Interviewer: What surface does the binder cover on this ferredoxin from Halobacteria?
The target sequence is MEFLDYEAIADRGWDLEDADLFAKAADADLAPADHGRLLVEPDESLLEAAENRGFSWPFSCRGGACANCAVYLVEGELSQPANHILSEEHAERGFRLSCNGYPLSEELKVVFNVKHLPELDELRLPPGPFRRAASE
The starting minibinder is PLTIEEVMKKANKYNSYLFLFIKEQLKKLKKISKKLSEEKKQRILAIYYYTMLYYGPDEYDENYDSEKVKEFLKKRIENILNQ

Folding the sequences together gives this model.
């Protein structure tokens, strides 16, 4: 999986739907946590794969009940066995939940950290207790 | 799959503002559950269950606002019921 932090896109005034988005990211000399590649095992969710490789992607419920873990799928295919919050319209636009997204294709290109996009408004869980964030 | 009884058992474990609110919502859900598709019921139950699991019983944390969580829940459940 190739991944890109939405914050890096926003900071540069790029558009999420730019056809050359990942090519521009490769030329921008981004930090490894903002743009990189990682292996997703068939039995890992995207969120689990990122965590298992030492990355800290956004999440909250881990159960498909909020959009705090949302990603934008640019290339590839995911299965999503638990989705209680994203509509068909969200999915058609490319939104997926990383906590319950599993790879169905050999290659994936995803933009993570998209939870604050207007399309996902009102689907975010409010901040939780401090001690739960620390036990991550 | 989740049942109303399983999620109610979780909601009964603590007397926090959030858990008391969810308990009351589950009582309302039980009254209308025969009119709901299994798909809608499962989505509603999952939202209550995973919200309780995420926040837990501790409402004394200054970063925690149970009123915002209740607003989130009201909107999400209302959206499902109106589909």
């Amino acid at each position: 999986m190739e991944f890109l932090d939405y914050e890096a896109i926003a900071d540069r005034g790029w558009d999420l739907e730019d056809a050359d988005l990942f090519a521009k990211a490769a030329d921008a000399d981004l930090a490894p946590a903002d743009h990189g590649r990682l292996l997703v095992e068939p039995d890992e969710s995207l969120l689990e794969a990122a965590e298992n490789r030492g990355f800290s992607w956004p999440f909250s419920c881990r159960g498909g009940a909020c959009a705090n873990c949302a990603v934008y799928l640019v290339e590839g295919e995911l299965s999503q066995p638990a989705n209680h919050i994203l509509s068909e319209e969200h999915a058609e636009r490319g939104f997926r939940l990383s906590c319950n997204g599993y790879p169905l294709s050999e290659e994936l290109k995803v933009v993570f950290n998209v939870k604050h996009l207007p399309e996902l408004d009102e689907l975010r869980l409010p901040p939780g207790p401090f001690r739960r964030a620390a036990s991550e | 799959p989740l049942t109303i009884e399983e999620v109610m058992k979780k909601a009964n474990k603590y007397n926090s503002y959030l858990f008391l609110f969810i308990k009351e919502q589950l009582k309302k859900l039980k009254k209308i559950s025969k009119k709901l598709s299994e798909e809608k019921k499962q989505r509603i139950l999952a939202i209550y269950y995973y919200t309780m699991l995420y926040y837990g019983p501790d409402e004394y944390d200054e970063n925690y606002d149970s009123e915002k969580v209740k607003e989130f829940l009201k909107k999400r459940i209302e959206n499902i019921l109106n589909q």

Designer: Mostly loops: the target's stretches from Ser60 to Cys66, around His84, and from a helix at Glu122 through Pro126 to Arg132. The binder meets them mainly with its third and fourth helices. All structures and binding outcomes here are computed, not measured.

Interviewer: What does mutating the binder's phenylalanine 72 to tryptophan do?

Designer: The calculation strongly favors it. Phe72, on helix 4, lies against the target's Leu123, Arg124 and Leu125. The larger indole also reaches Cys66, Ile85 and Pro126, and the residue now hydrogen-bonds to the backbone of Glu122 and Arg124. Fuller packing with polar anchoring probably explains the gain. This variant becomes the parent.

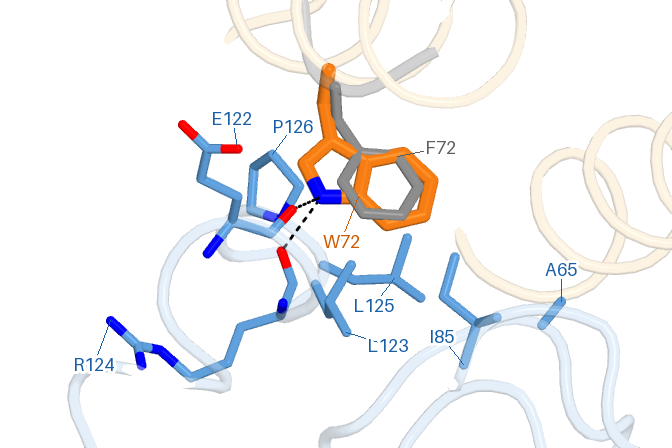
Phenylalanine 72 to tryptophan near target Ile85 and Glu122 through Pro126, with the old side chain gray, the new one orange and target residues blue. These views use one predicted model apiece and draw its polar contacts as dashes; some don't hold up in repeat predictions, and the text doesn't count them.

Interviewer: And tyrosine 14 to serine with tyrosine 50 to isoleucine?

Designer: The pair is favored, and both mutations join the parent. Loop position 14 has no steady target contact either way. On helix 3, Tyr50 touches the target's Gly63, while Ile50 adds Cys61 and Ala65. A compact, branched side chain may fit these small residues better, though neither mutation is tried alone.

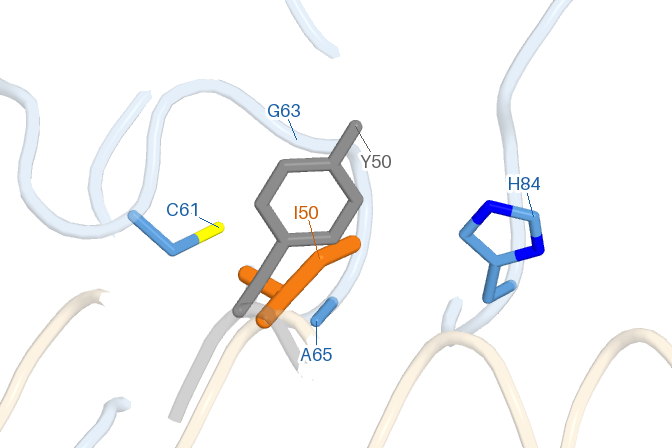
Tyrosine 50 to isoleucine, with target Cys61, Gly63, Ala65 and His84.

Interviewer: How about arginine 43 to tyrosine with tyrosine 64 to isoleucine?

Designer: That variant is heavily disfavored. Arg43, on helix 3, rests against the target's His84 and hydrogen-bonds to its backbone. Tyrosine keeps only the packing, and binder Ile47 loses the target's Ala65 and His84. Loop residue 64 still touches target Gly128 and Pro129, so I suspect position 43.

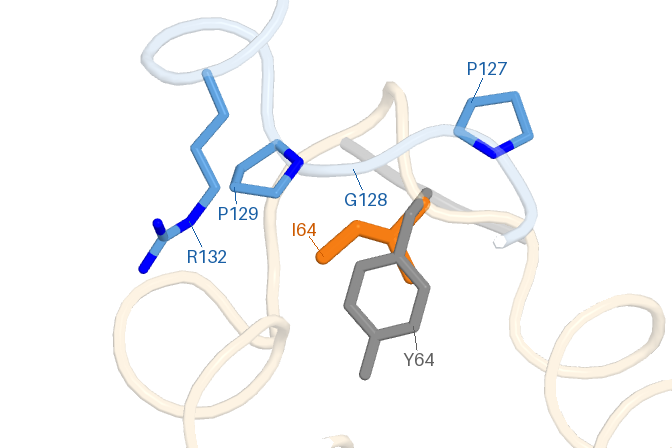
Tyrosine 64 to isoleucine, with target Pro127, Gly128, Pro129 and Arg132.

Interviewer: What happens with lysine 68 to arginine?

Designer: The calculation is indifferent, so the parent stays. Lys68, on helix 4, only grazes the target's Pro126. Arginine keeps the charge and sits against that proline, to no evident advantage.

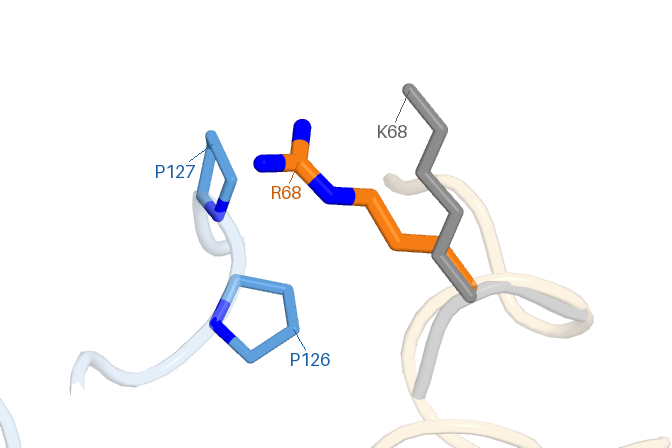
Lysine 68 to arginine beside target Pro126 and Pro127.

Interviewer: Arginine 43 to glutamine, together with alanine 46 to valine?

Designer: They are strongly disfavored. Both helix 3 positions still touch the target's His84, and Gln43 even keeps the backbone hydrogen bond. Yet binder Ile47 again loses its hold on Ala65 and His84. Valine may crowd the histidine, or glutamine may lack arginine's reach or charge.

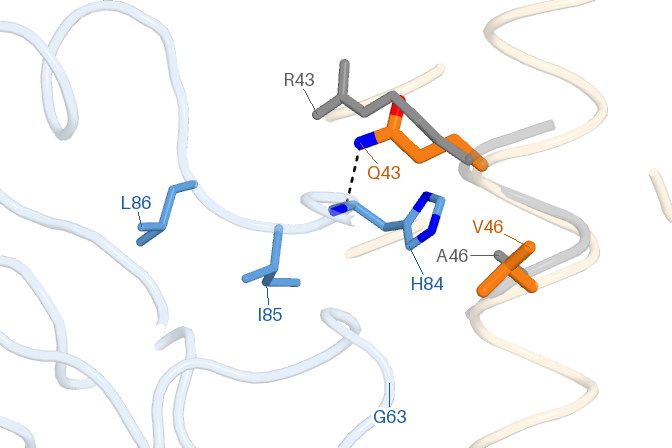
Arginine 43 to glutamine and alanine 46 to valine, with target Gly63, His84, Ile85 and Leu86.

Interviewer: What about arginine 43 to leucine with arginine 76 to methionine?

Designer: The calculation disfavors this sharply, and cannot place the binder reliably. In the parent, Arg76 on helix 4 touches the target's Ile85 and Leu123, and forms a salt bridge and backbone hydrogen bond with Glu122. Nonpolar side chains can replace neither arginine's polar bonds, but the blame cannot be divided.

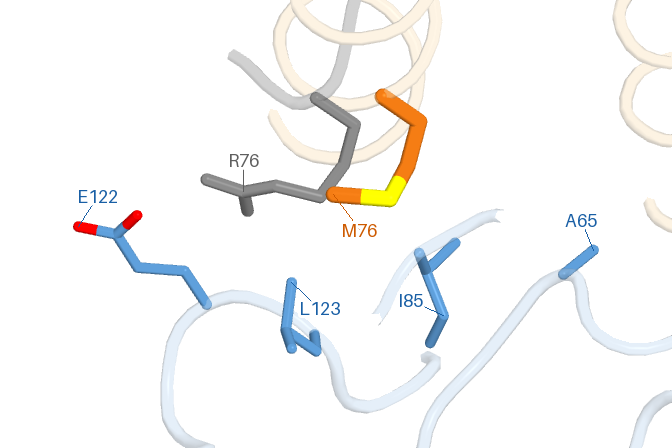
Arginine 76 to methionine, with target Ala65, Ile85, Glu122 and Leu123.

Interviewer: And arginine 43 to isoleucine alone?

Designer: It is strongly disfavored. Isoleucine touches the target's His84 without bonding to its backbone, and binder Ile47 comes away from Ala65 and His84. I infer that arginine helps seat this part of helix 3.

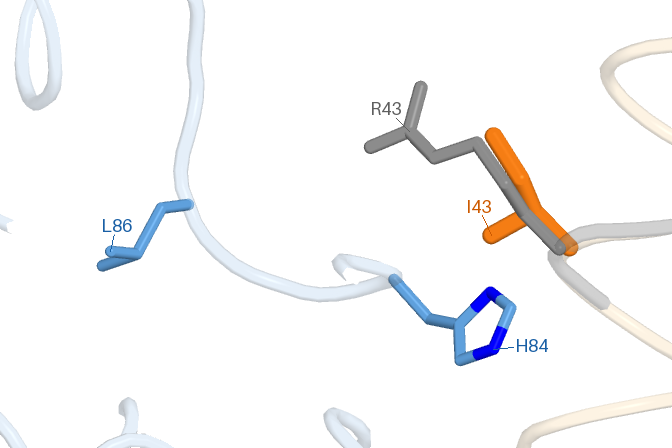
Arginine 43 to isoleucine beside target His84 and Leu86.

Interviewer: How does alanine 46 to phenylalanine fare?

Designer: It is disfavored by a wide margin. Either residue lies against the target's His84, so the contacts don't explain it. Perhaps a ring is too bulky where a methyl group fits.

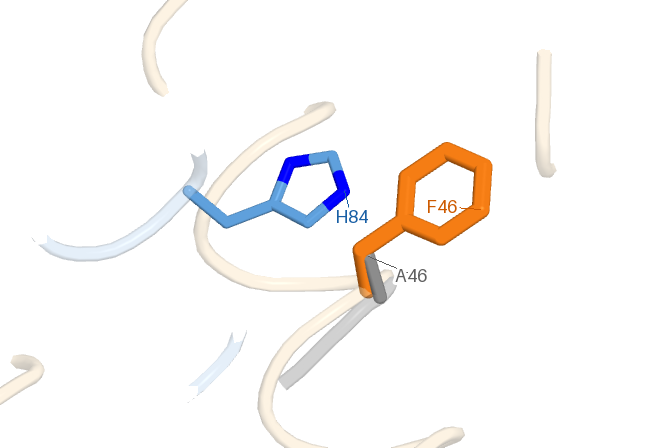
Alanine 46 to phenylalanine beside target His84.

Interviewer: Isoleucine 50 to proline with tyrosine 55 to lysine?

Designer: Heavily disfavored, with no dependable model of the complex. Proline tends to break helices and could distort helix 3 where it meets the target's Gly63. Lysine removes a tyrosine that covers target Leu125 and Gly128 and hydrogen-bonds to the Pro126 backbone. Either could be responsible.

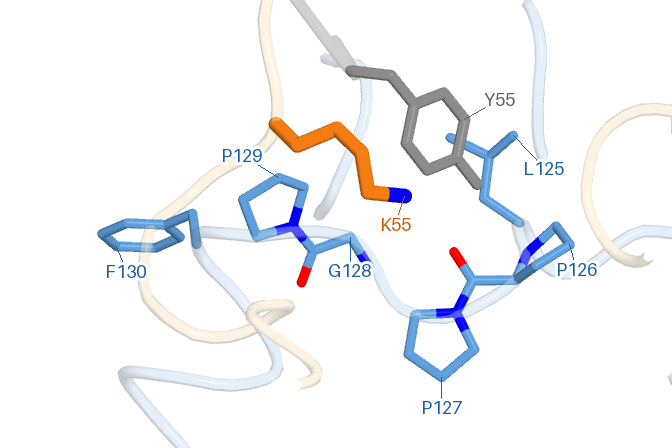
Tyrosine 55 to lysine, laid onto the parent's pose, with target Leu125 through Phe130.

Interviewer: What comes of tyrosine 54 to arginine with glutamate 62 to serine?

Designer: The pair is neither favored nor disfavored, and is not kept. Tyr54, on helix 3, lies on the target's Ser60, Leu125 and Gly128. Arginine gives up Leu125 but hydrogen-bonds to Ser60 and the backbone of Gly128 and Pro129, possibly an even trade. Loop position 62 stays without a steady target contact.

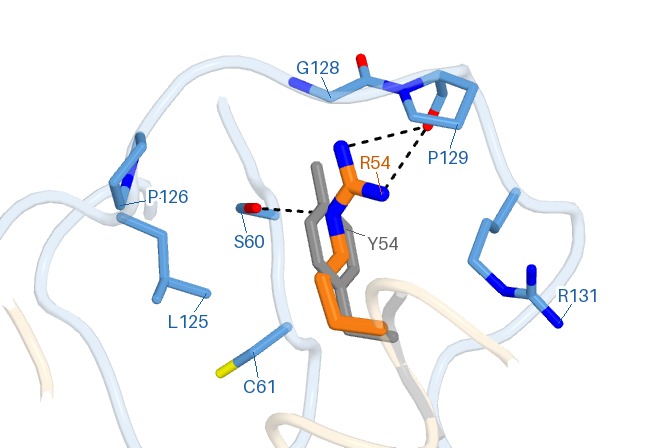
Tyrosine 54 to arginine, with target Ser60, Cys61, Leu125, Gly128 and Pro129.

Interviewer: And tyrosine 55 to valine?

Designer: The calculation disfavors it. Valine touches the target's Pro129 but loses the packing on Leu125 and Gly128 and the hydrogen bond to Pro126. Tyrosine's long ring and hydroxyl seem better suited to this loop's exposed backbone.

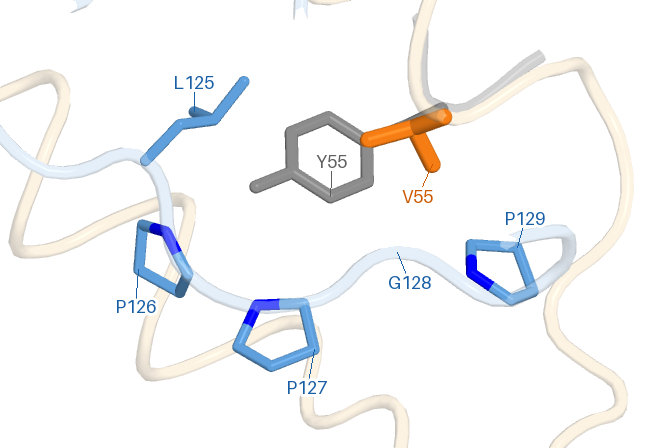
Tyrosine 55 to valine, with target Leu125 through Pro129.

Interviewer: Alanine 46 to isoleucine with lysine 68 to glutamate?

Designer: That combination is strongly disfavored, and the binder's placement becomes uncertain. Extra bulk beside the target's His84 would fit the phenylalanine result, but the reversed charge near its Pro126 could also contribute.

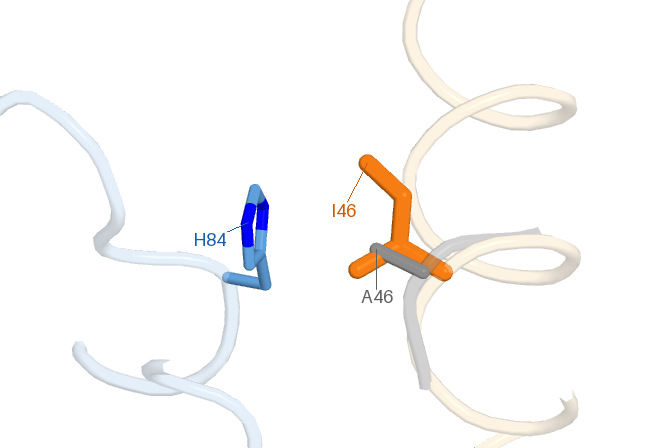
Alanine 46 to isoleucine beside target His84.

Interviewer: What about arginine 43 to methionine with valine 69 to isoleucine?

Designer: The calculation disfavors them markedly. Position 69, on helix 4, touches the target's Pro126 either way. Methionine reaches His84 without the hydrogen bond, and binder Ile47 loses target Ala65. That echoes other replacements of Arg43, though Ile69 isn't cleared.

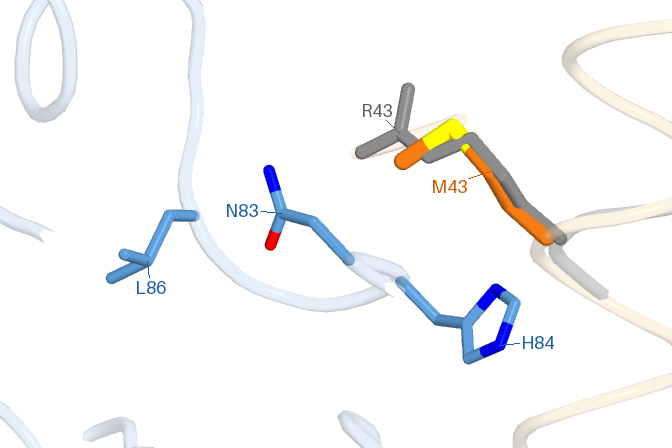
Arginine 43 to methionine, with target Asn83, His84 and Leu86.

Interviewer: And lysine 68 to arginine with tryptophan 72 to tyrosine?

Designer: This variant is strongly disfavored. Arg68 alone is neutral, which points to position 72. Tyrosine still covers the target's Leu123 through Pro126 but loses Cys66 and Ile85, and its hydrogen bonds shift to the backbone of Ala65 and Leu123. The smaller ring apparently fills the site less well.

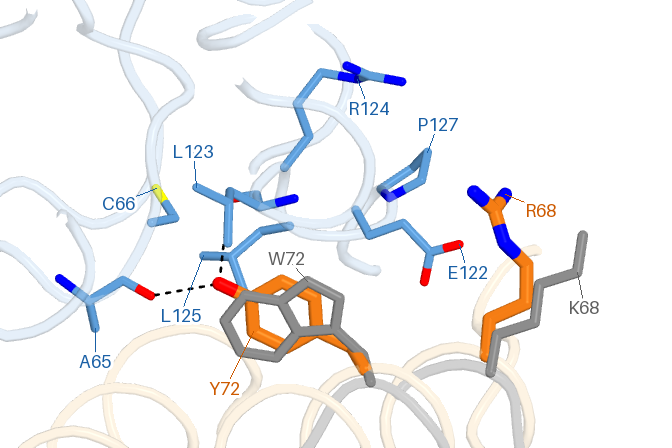
Tryptophan 72 to tyrosine and lysine 68 to arginine, with target Ala65, Cys66, Glu122 through Leu125, and Pro127.

Interviewer: Tyrosine 54 to methionine with tryptophan 72 to glutamine?

Designer: They are heavily disfavored. Met54 keeps the target's Ser60 and Leu125, exchanging Gly128 for Cys61. Gln72 retains only Pro126, and binder Arg76 shifts toward target Ala65 and Cys66. Losing the indole is the likelier cause, though it isn't isolated.

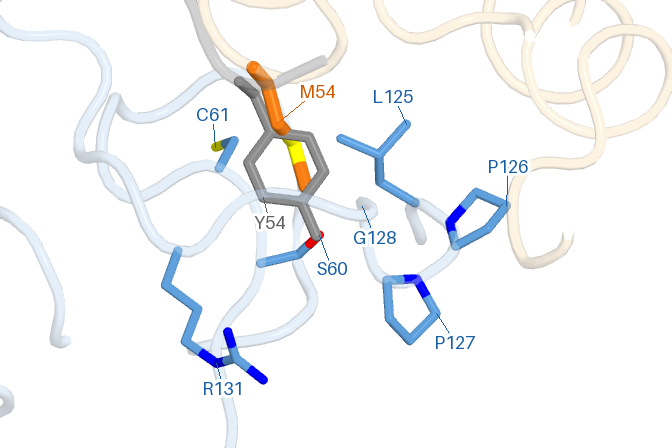
Tyrosine 54 to methionine, with target Ser60, Cys61, Leu125 and Gly128.

Interviewer: What does arginine 76 to asparagine do?

Designer: The calculation favors it, and it is carried forward. Asparagine gives up the target's Leu123 and the Glu122 salt bridge, but still touches Ile85 and hydrogen-bonds to the Glu122 backbone. Binder Lys75 takes over the salt bridge. The shorter side chain may leave room for lysine to pair with the glutamate.

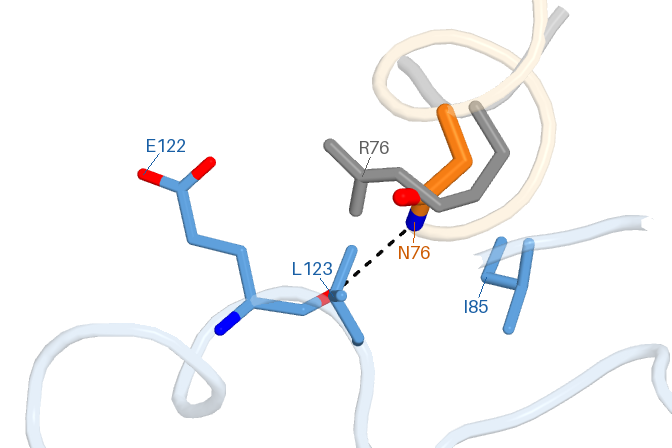
Arginine 76 to asparagine, with target Ile85, Glu122 and Leu123.

Interviewer: Which design comes out best overall?

Designer: That variant, carrying Ser14, Ile50, Trp72 and Asn76. It is strongly favored over the start, with a confidently predicted interface.
Its sequence is PLTIEEVMKKANKSNSYLFLFIKEQLKKLKKISKKLSEEKKQRILAIYYITMLYYGPDEYDENYDSEKVKEWLKKNIENILNQ

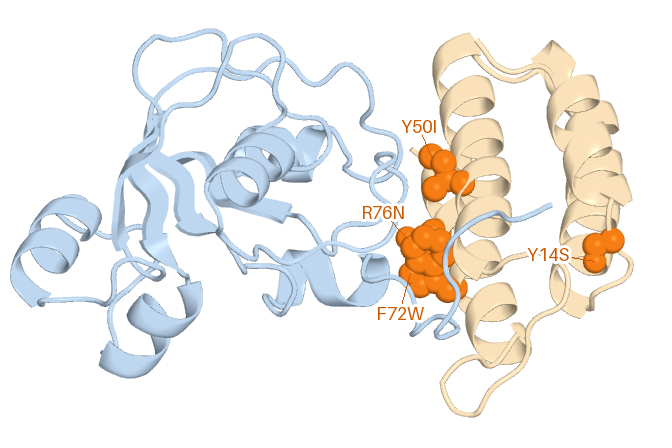
The final complex, with the target pale blue, the binder pale orange and side chains that differ from the start as orange spheres.

Interviewer: So what does this target want from a binder?

Designer: On helix 4, the predictions favor tryptophan at 72, spanning the target's Ile85 and Leu123 through Pro126 while bonding to backbone. They also favor a short polar asparagine at 76, with Lys75 pairing with the target's Glu122.

On helix 3, they favor Arg43 and a small Ala46 against the target's His84, with Ile47 on its Ala65. Tyr55 suits the target's Pro126 loop, and Ile50 probably suits the patch around its Gly63. Binder positions 54 and 68 appear to tolerate arginine, without gain.

The predictions argue against replacing Arg43, enlarging Ala46, or shrinking Trp72 or Tyr55, and proline within helix 3 looks risky.